# Designing an antibody Fv against CutA

The target is the periplasmic divalent cation tolerance protein CutA, from Cytophagales.

Target sequence: MVLIYVSLQKDAQASDVAELLLKSRLANHINIIHNIECMVYENDQITRSSETILLIKTKALLYKQIEEKLLNLQLQPAPKIFSAPMTQIEADYHDYLLKDTIKV

Starting Fv, numbered sequentially along each chain: VH: QVQLQQSGPGLVKPSQTLSLTCGISGDSLDSKFIAWNWLRQSPSRGLEWLGRTILKLASQNDYAVSMKSRITINPDTSRNQFSLQLNSVTPEDTAVYYCARQAIDFGLLEEEDLPVWGRGTLVTVSS VL: QSVLTQPPSASGTPGQRVTISCSGSSSNIGKSEVNWYQQVPGKPPKLLIYYDNQRPSGVSDRFSGSKSGTSASLAISGLQSEDEADYYCEAYDLSLGEWVFGGGTKLTVL

Folding the sequences together gives this model.
């Protein structure tokens, strides 16, 4: 199981991207976190912007399919994508997260 | 039940702008997860993707890299149509031009979301 | 020169199995699903196979697709005279940032 973190700079895309991934059965559960403040050091100054995050909880073997699908959408700006392992998961939640996802 | 009606002149002089329009019936230009494409086909170059416009998801235009400097695709939601403009044409731009409705991800294909192509418009670039 | 390479022609007799290849690279077929189109003269292309090996509704199960590495293949079993057409493969090229087609294969049914 992995937690996939997707950062989108256009909040309006988030629902549609999540719906596309769910309809593709690449995951059955996606959290959307709106209005995340992003602060960066760039050109000797701190700039502030807003991002929207998708947290996708799914099978580790589906990461590459999700990455390829998101890149093939050619979203502008391009999304930032990474995953982290879920090392421990409560048993009923684990079974829930696997339900109705593509078998691998 | 979705149909695409292409219109535009079949003859364009070199260095001028090629302009084509694709009207949509049985669907809306702002349908979710749909890309509205222009393609062309010639004996010498075969089938080429030119670009697309997406209104619901990404809300963007994507163009073939070889065409970026000359191409514009304009959606018009009020008329439920989208257009192609190709600037500075040469005889090598002579082709049958197609508009097409396609899902942005074929994994979402339902029967009603199968690709739909216009009939094609032969455009000849000649003086 | 097409980014994806197909043989310019193929032929078979009725009832035979014919295979049409499509060769690409790690930036397209190696990382993207492959679609196949059939084009009868005077008509626009028709989607025949998507996602490497899936058939849309209304496409005969005589058509099948496969992919291995950077190459894809379309197979037509039980060849019929109405299968005489041009066949194109398509993939997204991540390096070019655009959809690319093969040069097409003219299939003749002898």
């Amino acid at each position: 199981m992995v937690l996939i973190y997707v950062s989108l700079q256009k909040d309006a895309q988030a629902s549609d991207v999540a719906e596309l991934l769910l309809k593709s059965r690449l995951a059955n559960h996606i959290n959307i976190i709106h209005n995340i403040e992003c602060m960066v050091y760039e050109n000797d100054q701190i700039t502030r912007s807003s991002e929207t995050i998708l947290l996708i909880k799914t099978k580790a073997l589906l990461y590459k399919q999700i990455e390829e699908k998101l890149l093939n959408l050619q979203l502008q700006p391009a999304p930032k994508i990474f995953s982290a392992p879920m090392t421990q998961i409560e048993a009923d939640y684990h079974d829930y997260l696997l339900k109705d996802t593509i078998k691998v | 039940q979705v149909q695409l009606q292409q219109s535009g002149p079949g003859l364009v002089k070199p260095s001028q702008t090629l302009s084509l329009t694709c009207g949509i019936s049985g669907d809306s230009l702002d349908s979710k997860f749909i890309a509205w494409n222009w393609l062309r086909q010639s004996p010498s170059r075969g089938l080429e993707w030119l670009g697309r416009t997406i209104l619901k998801l990404a809300s963007q235009n994507d163009y073939a890299v070889s065409m970026k400097s000359r191409i514009t695709i304009n959606p018009d939601t009020s008329r439920n149509q989208f257009s192609l403009q190709l600037n500075s044409v040469t005889p090598e731009d002579t082709a049958v031009y197609y508009c097409a409705r396609q899902a942005i991800d074929f994994g979402l294909l339902e029967e009603e979301d199968l690709p739909v192509w216009g009939r094609g418009t032969l455009v000849t670039v000649s003086s | 020169q097409s980014v994806l390479t197909q043989p310019p022609s193929a032929s078979g007799t009725p009832g035979q199995r014919v295979t049409i290849s499509c060769s690409g690279s790690s930036s397209n077929i190696g990382k993207s699903e492959v679609n196949w189109y059939q084009q009868v003269p005077g008509k626009p292309p028709k989607l025949l196979i998507y996602y490497d090996n899936q058939r849309p509704s209304g496409v005969s199960d005589r058509f099948s697709g496969s992919k291995s590495g950077t190459s894809a293949s379309l197979a037509i079993s039980g060849l019929q005279s109405e299968d005489e057409a041009d066949y194109y493969c398509e993939a997204y090229d991540l390096s070019l940032g655009e959809w690319v087609f093969g040069g097409g294969t003219k299939l003749t049914v002898l």

All structures and binding outcomes here are computed predictions, and none has been measured in an assay.

## Round 1

Q: Can light K31R be regarded as beneficial for engaging the target?

A: No, it is predicted to be inconsequential. The substitution keeps a positive charge in CDR-L1, and the Fv has no reliable placement on CutA with either residue. The starting design remains the parent sequence.

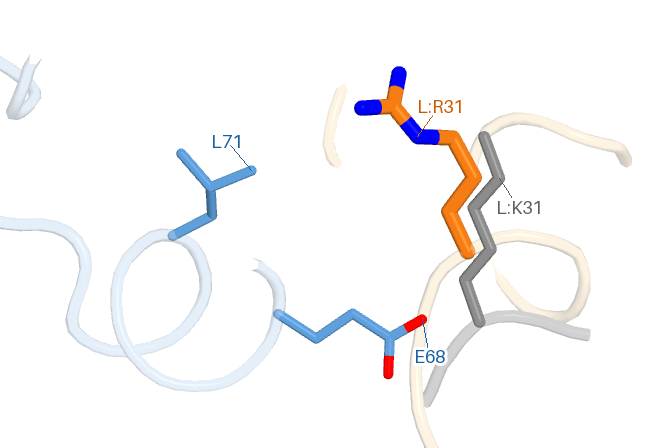
Light K31R with target Glu68 and Leu71, showing the old side chain in gray, the new one in orange and target residues in blue. Dashes in these pictures mark polar contacts in a single prediction; the text counts only contacts that most of the models share.

## Round 2

Q: Does heavy Q102F reduce the binder's affinity for the target?

A: No, predicted affinity seems steady. An aromatic ring replaces a polar amide in CDR-H3, but the Fv still finds no convincing position, so the substitution is dropped.

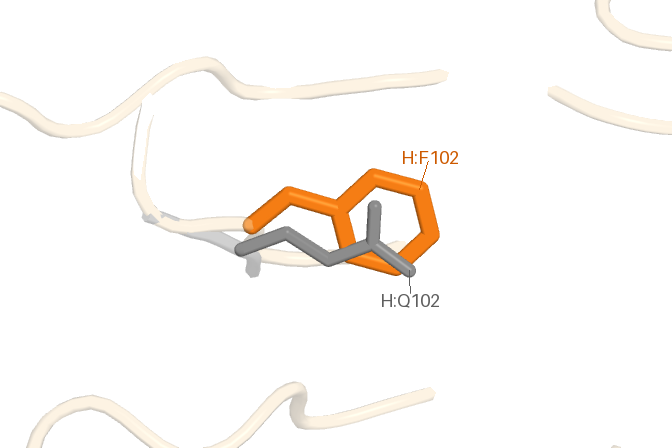
Heavy Q102F, with no target residue near enough to draw.

## Round 3

Q: Is binding gained or reduced with light E33S + Y51D?

A: Gained, according to the prediction, and the Fv now takes a definite position. In CDR-L1, light Ser33 hydrogen-bonds to target Glu68 through both backbone and side chain. Light Asp51, in CDR-L2, makes no consistent contact.

The old glutamate may have repelled target Glu68, whereas a small hydroxyl can pair with it, though neither substitution is tested alone. Both enter the parent sequence.

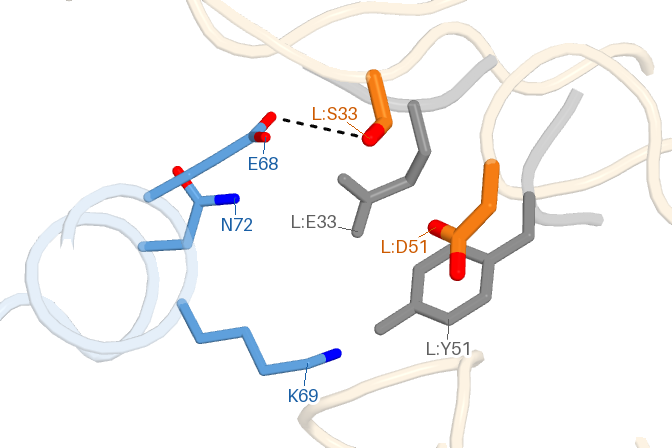
Light E33S + Y51D with target Glu68, Lys69 and Asn72.

## Round 4

Q: Does heavy I104T + light S33T reduce binding to the target?

A: Yes, it reduces predicted binding, and the placement becomes uncertain again. In the parent sequence, heavy Ile104 in CDR-H3 rests against target Leu73, and light Ser33 bonds to target Glu68. Threonine makes the first site more polar and the second bulkier, and either could be responsible. Neither is kept.

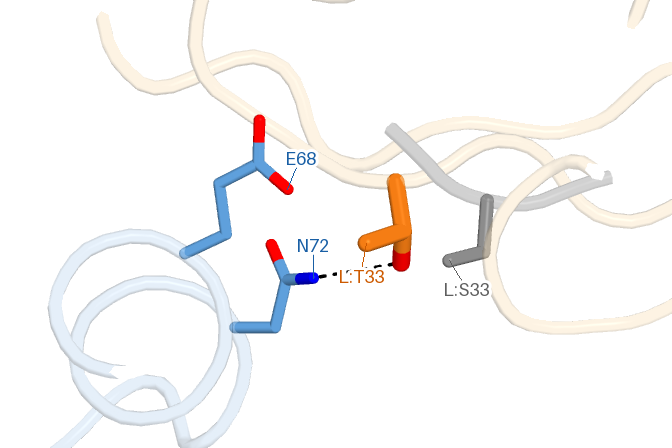
Light S33T with target Glu68 and Asn72.

## Round 5

Q: Does heavy K56H + D105G improve this binder's affinity?

A: No, modelled affinity is steady. Heavy position 56, in CDR-H2, only grazes target Asp16 with either residue. Removing heavy Asp105 from CDR-H3 gives up a hydrogen bond to target Ser24 and a salt bridge to target Lys69.

Among other shifts, heavy Ile104 and Phe106 settle against target Leu20, and the backbone of heavy Leu57 bonds to target Asp16. These gains may offset the losses. The parent sequence stays.

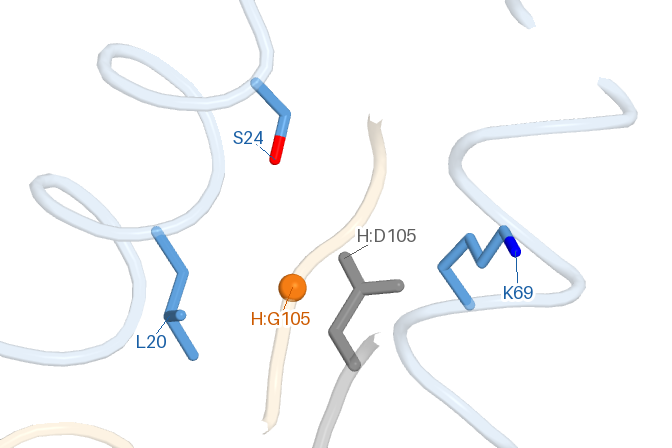
Heavy D105G with target Leu20, Ser24 and Lys69.

## Round 6

Q: Does heavy I104L + light Y92L cost us anything in binding?

A: No, it gains predicted binding. Heavy Leu104 keeps the hydrophobic contact with target Leu73. In CDR-L3, light Leu92 loses the tyrosine's hydrogen bond to target Gln74 but lies against both that residue and target Asn72.

Light Trp99 also reaches target Asn72, and light Lys67 forms a salt bridge with target Glu68, although light Asp52 brings a like charge close. A better overall fit may explain the gain. Both substitutions carry forward.

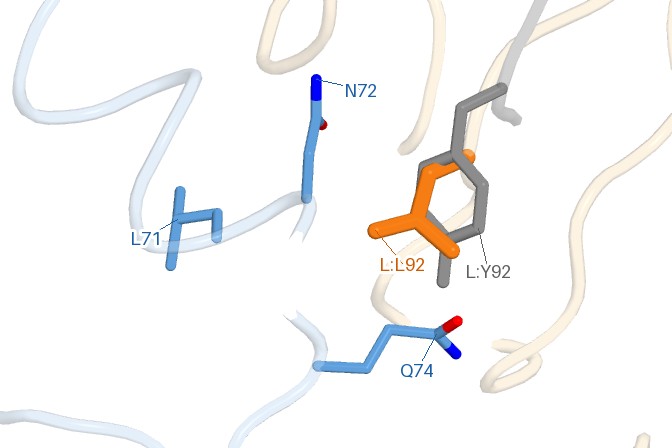
Light Y92L with target Leu71, Asn72 and Gln74.

## Round 7

Q: Can heavy K32R + light K31R + light S32T be regarded as beneficial?

A: Yes, the set is predicted to be beneficial. Heavy Arg32, in CDR-H1, preserves the lysine's salt bridges to target Asp16 and Glu19, an acidic pair on one helix. Light positions 31 and 32 only brush the target before and after, but neighboring light Ser33 gains hydrogen bonds to target Asn72.

The benefit may therefore be indirect, and it comes despite some lost heavy-chain packing. All three join the parent sequence.

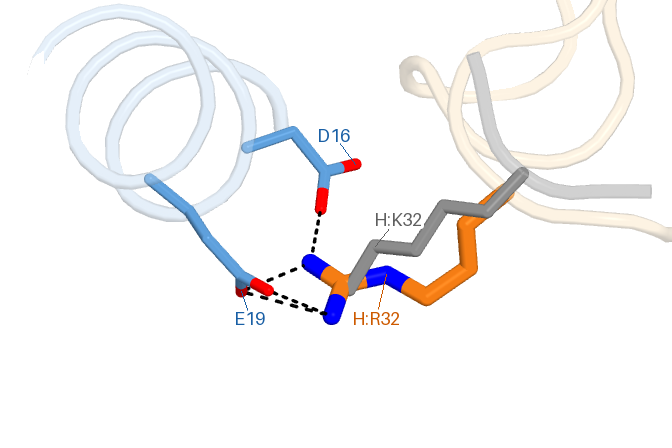
Heavy K32R with target Asp16 and Glu19.

## Round 8

Q: Does heavy L108F + light G97A reduce the binder's affinity?

A: Yes, computed affinity seems to decrease. Heavy Leu108, in CDR-H3, leans on target Lys23, while the phenylalanine finds no stable partner here. Light Ala97, in CDR-L3, retains the glycine's backbone hydrogen bond to target Gln74.

The salt bridge from heavy Asp105 to target Lys69 also disappears, as does the backbone bond from light Ser33 to target Asn72, suggesting that the loops shift. The pair is discarded.

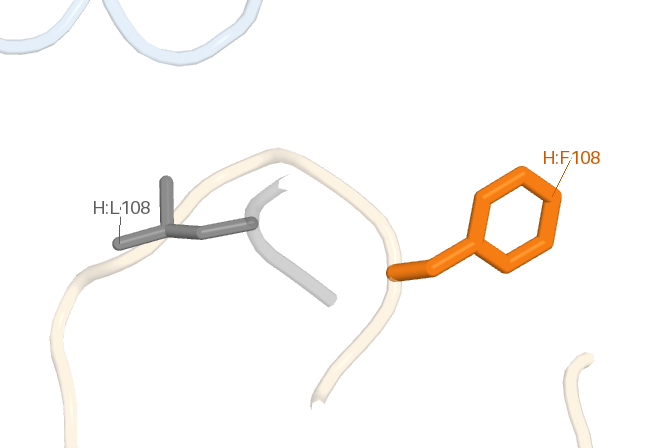
Heavy L108F, with the old binder laid onto the new pose and no target residue close enough to draw.

## Round 9

Q: Is binding gained or reduced with heavy A58P + L104Y?

A: Reduced, by a large predicted margin. Heavy Pro58, in CDR-H2, still meets target Ala12 and Gln13, and heavy Tyr104 still meets target Leu73, although heavy Phe33 loses target Leu20.

That hardly explains so large a drop. Proline may strain its loop, or tyrosine may be too bulky. The parent sequence is unchanged.

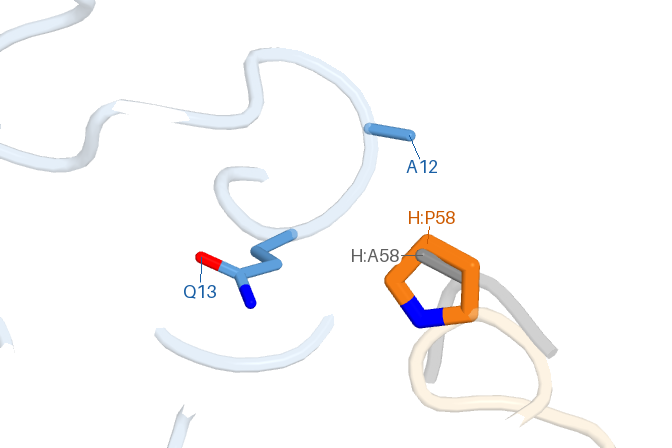
Heavy A58P with target Ala12 and Gln13.

## Round 10

Q: Does heavy L57Y + light T32Y + light W99H reduce binding?

A: Yes, it sharply reduces predicted binding, leaving no reliable placement. In the parent sequence, heavy Leu57 in CDR-H2 fits against target Asp16 and Leu75. Light Trp99 in CDR-L3 touches target Asn72 and hydrogen-bonds to target Gln74, while light Thr32 sits at the fringe.

The tyrosines may crowd the interface, or histidine may be a poor stand-in for tryptophan. None is retained.

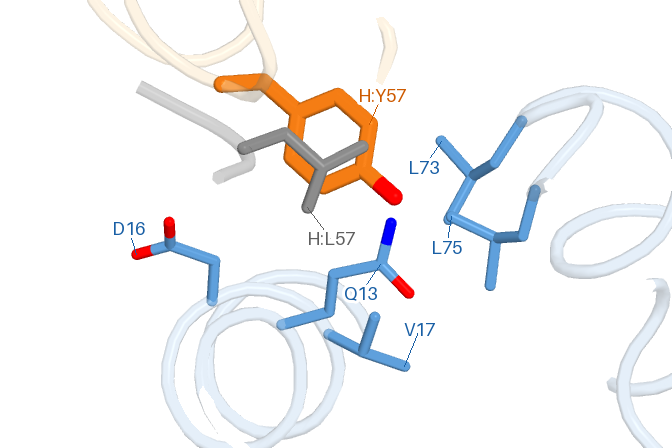
Heavy L57Y with target Gln13, Asp16, Val17, Leu73 and Leu75.

## Round 11

Q: Does heavy A58N + light L92Y improve affinity for the target?

A: No, predicted affinity drops. Heavy Asn58 keeps target Gln13 but loses target Ala12, and light Tyr92 keeps target Gln74 but loses target Asn72. Heavy Leu104 also parts from target Leu73. Both new side chains are larger and more polar, and may fit less closely. The parent sequence stands.

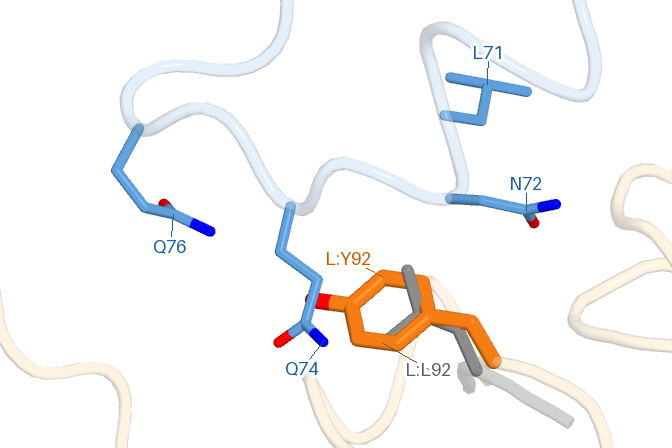
Light L92Y with target Leu71, Asn72, Gln74 and Gln76.

## Round 12

Q: Does light L92Y alone cost us anything in binding?

A: Yes, some predicted binding is lost. Light Tyr92 again touches target Gln74 without the leucine's contact to target Asn72. Heavy Ala58, Asp62 and Leu104 lose their packing against target Ala12, Gln74 and Leu73, respectively.

This isolates leucine as the better residue in this background, perhaps because the ring changes how the whole Fv sits. The parent sequence keeps it.

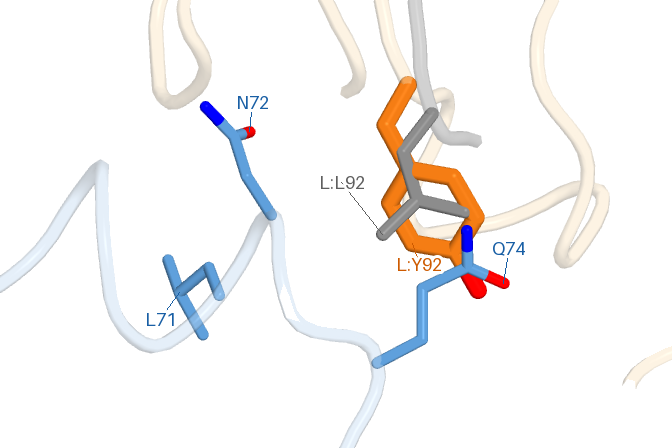
Light L92Y with target Leu71, Asn72 and Gln74.

## Round 13

Q: Can heavy R32K + heavy I54N + heavy L109G + light L92Y be considered beneficial?

A: No, the set is predicted to be detrimental. Heavy Lys32 maintains the salt bridges to target Asp16 and Glu19, and heavy position 54 in CDR-H2 has no lasting contact either way. In CDR-H3, heavy Gly109 loses the leucine's packing against target Lys23 and Arg25, along with a backbone hydrogen bond to that lysine.

Light Tyr92 again misses target Asn72 and is already unfavorable alone, so the glycine's share is unclear. The set is dropped.

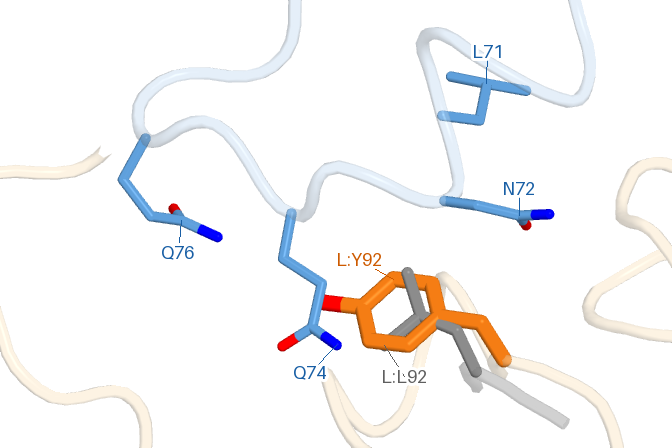
Light L92Y with target Leu71, Asn72, Gln74 and Gln76.

## Round 14

Q: Does heavy L29I + heavy L108F + light L92Y + light W99I reduce affinity?

A: No, predicted affinity seems to increase. Where heavy Leu108 touches target Lys23, heavy Phe108 settles into a largely hydrophobic patch of target Leu20, Leu21, Ser24, Leu26, Lys69 and Leu73. Light Tyr92 lies against target Gln74 and now hydrogen-bonds to target Gln76.

Light Ile99 gives up the tryptophan's contacts and only skims target Gln74, which gains a hydrogen bond from heavy Arg52. Heavy position 29, in CDR-H1, stays out of steady contact.

Heavy L108F and light L92Y both appear in earlier losses, so context matters. Removing the bulky tryptophan may let the Fv reseat, but no variant isolates that effect. All four enter the parent sequence.

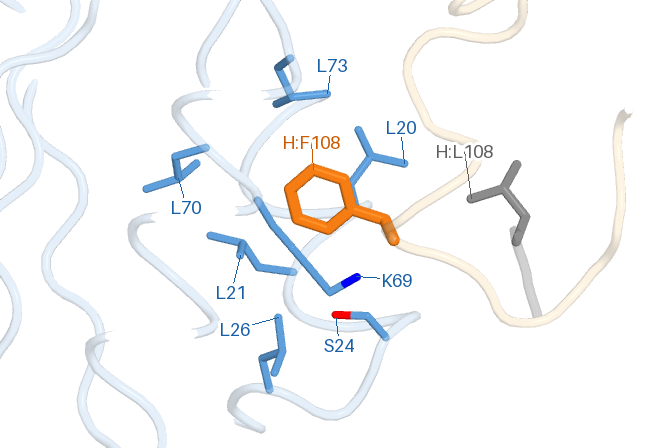
Heavy L108F with target Leu20, Leu21, Ser24, Leu26, Lys69, Leu70 and Leu73, the old binder laid onto the new pose.

## Round 15

Q: Is binding gained or reduced with heavy R32K + heavy F33I + light G97R?

A: Greatly reduced, in the prediction. Heavy Lys32 loses the salt bridges to target Asp16 and Glu19, and heavy Ile33 scarcely reaches target Asp16 and Leu20, which the phenylalanine covers. Light Arg97 makes firmer contact with target Gln76.

Lysine forms those bridges in earlier designs, so losing the neighboring ring may be what loosens CDR-H1, though the effects cannot be separated. None is kept.

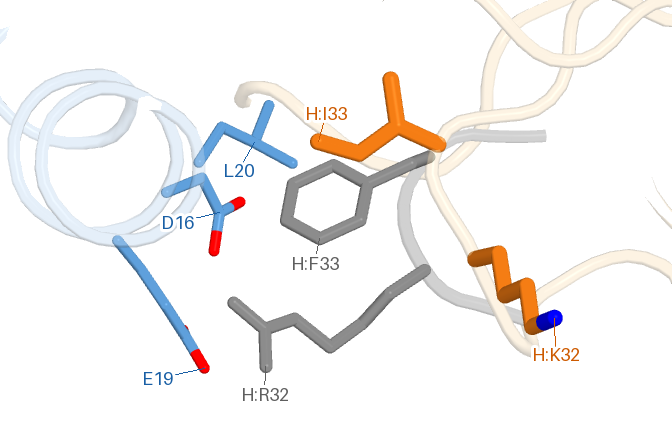
Heavy F33I + R32K with target Asp16, Glu19 and Leu20.

## Round 16

Q: Does heavy D113G reduce binding to the target?

A: No, it increases predicted binding. Neither residue contacts CutA consistently, but the rest of CDR-H3 rearranges. Heavy Gln102 gains a hydrogen bond to target Gln74, and heavy Leu104 packs against the same residue. Heavy Phe106 takes over target Leu20 from heavy Asp105 and Phe108.

Glycine's flexibility, or the removal of a charge, may let the loop seat better. The substitution carries forward.

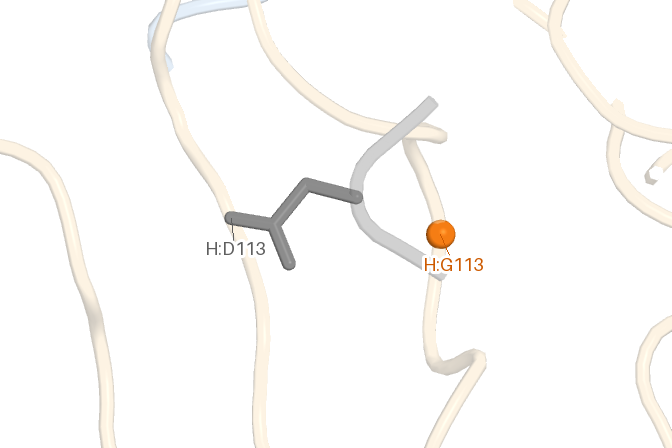
Heavy D113G, with the old binder laid onto the new pose and no target residue near enough to draw.

## Round 17

Q: Does heavy S59G + heavy E112G + light G97A improve affinity?

A: No, modelled affinity drops. Heavy positions 59 in CDR-H2 and 112 in CDR-H3 make no steady contact before or after, while light Ala97 presses on target Gln76, which the glycine only grazes.

Heavy Leu57, Ala58 and Gln60 lose contacts with target Asp16, Gln13 and Lys10, respectively, although the last of these heavy residues finds new hydrogen bonds. The added glycines may loosen their loops. The parent sequence stays.

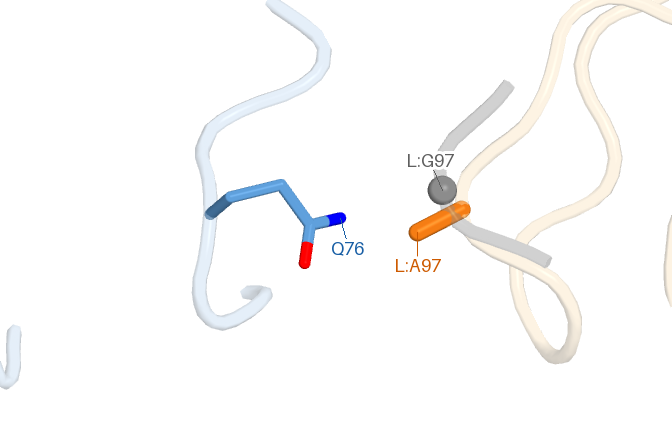
Light G97A with target Gln76.

## The resulting design

The best design comes from round 16 and is predicted to bind far better than the start, with a confidently modelled interface. It carries heavy L29I + K32R + I104L + L108F + D113G and light K31R + S32T + E33S + Y51D + W99I.

Final sequence: VH: QVQLQQSGPGLVKPSQTLSLTCGISGDSIDSRFIAWNWLRQSPSRGLEWLGRTILKLASQNDYAVSMKSRITINPDTSRNQFSLQLNSVTPEDTAVYYCARQALDFGFLEEEGLPVWGRGTLVTVSS VL: QSVLTQPPSASGTPGQRVTISCSGSSSNIGRTSVNWYQQVPGKPPKLLIYDDNQRPSGVSDRFSGSKSGTSASLAISGLQSEDEADYYCEAYDLSLGEIVFGGGTKLTVL

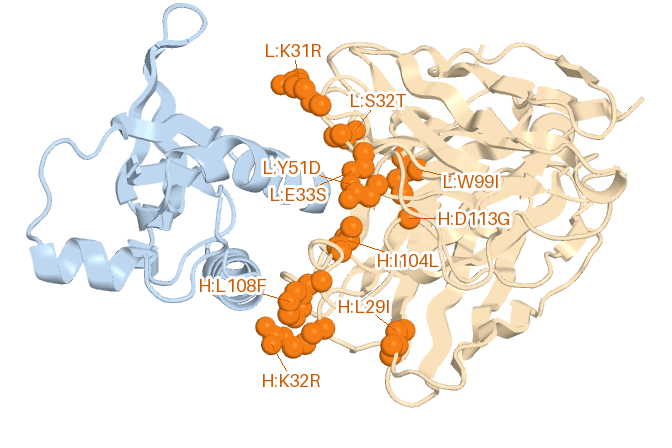
The whole final complex, with the target pale blue, the binder pale orange and side chains that differ from the start as orange spheres.

## What CutA wants from a binder

The predictions favor a hydrophobic CDR-H3 against the target's leucine-rich helices. Heavy Phe106 covers target Leu20, Leu21, Leu26, Lys69, Leu70 and Leu73, flanked by heavy Leu104 on target Leu73 and Gln74, and heavy Phe108 on target Lys23 and Ser24. Glycine at heavy 113 appears to help indirectly.

They also favor a positive charge at heavy 32 for target Asp16 and Glu19, an aromatic ring at heavy 33, and compact nonpolar residues at heavy 57 and 58. The target's amides suit hydrogen-bonding partners: light Ser33 for target Asn72, heavy Arg52 and Gln102 for target Gln74, and light Tyr92 for target Gln76. That tyrosine depends on its surroundings, as leucine fares better while light Trp99 is present.

The predictions argue against glutamate or threonine at light 33, threonine or tyrosine at heavy 104, larger residues at heavy 57 and 58, losing the ring at heavy 33, and replacing light Gly97. Each of these cautions rests on combined substitutions, so none is established alone.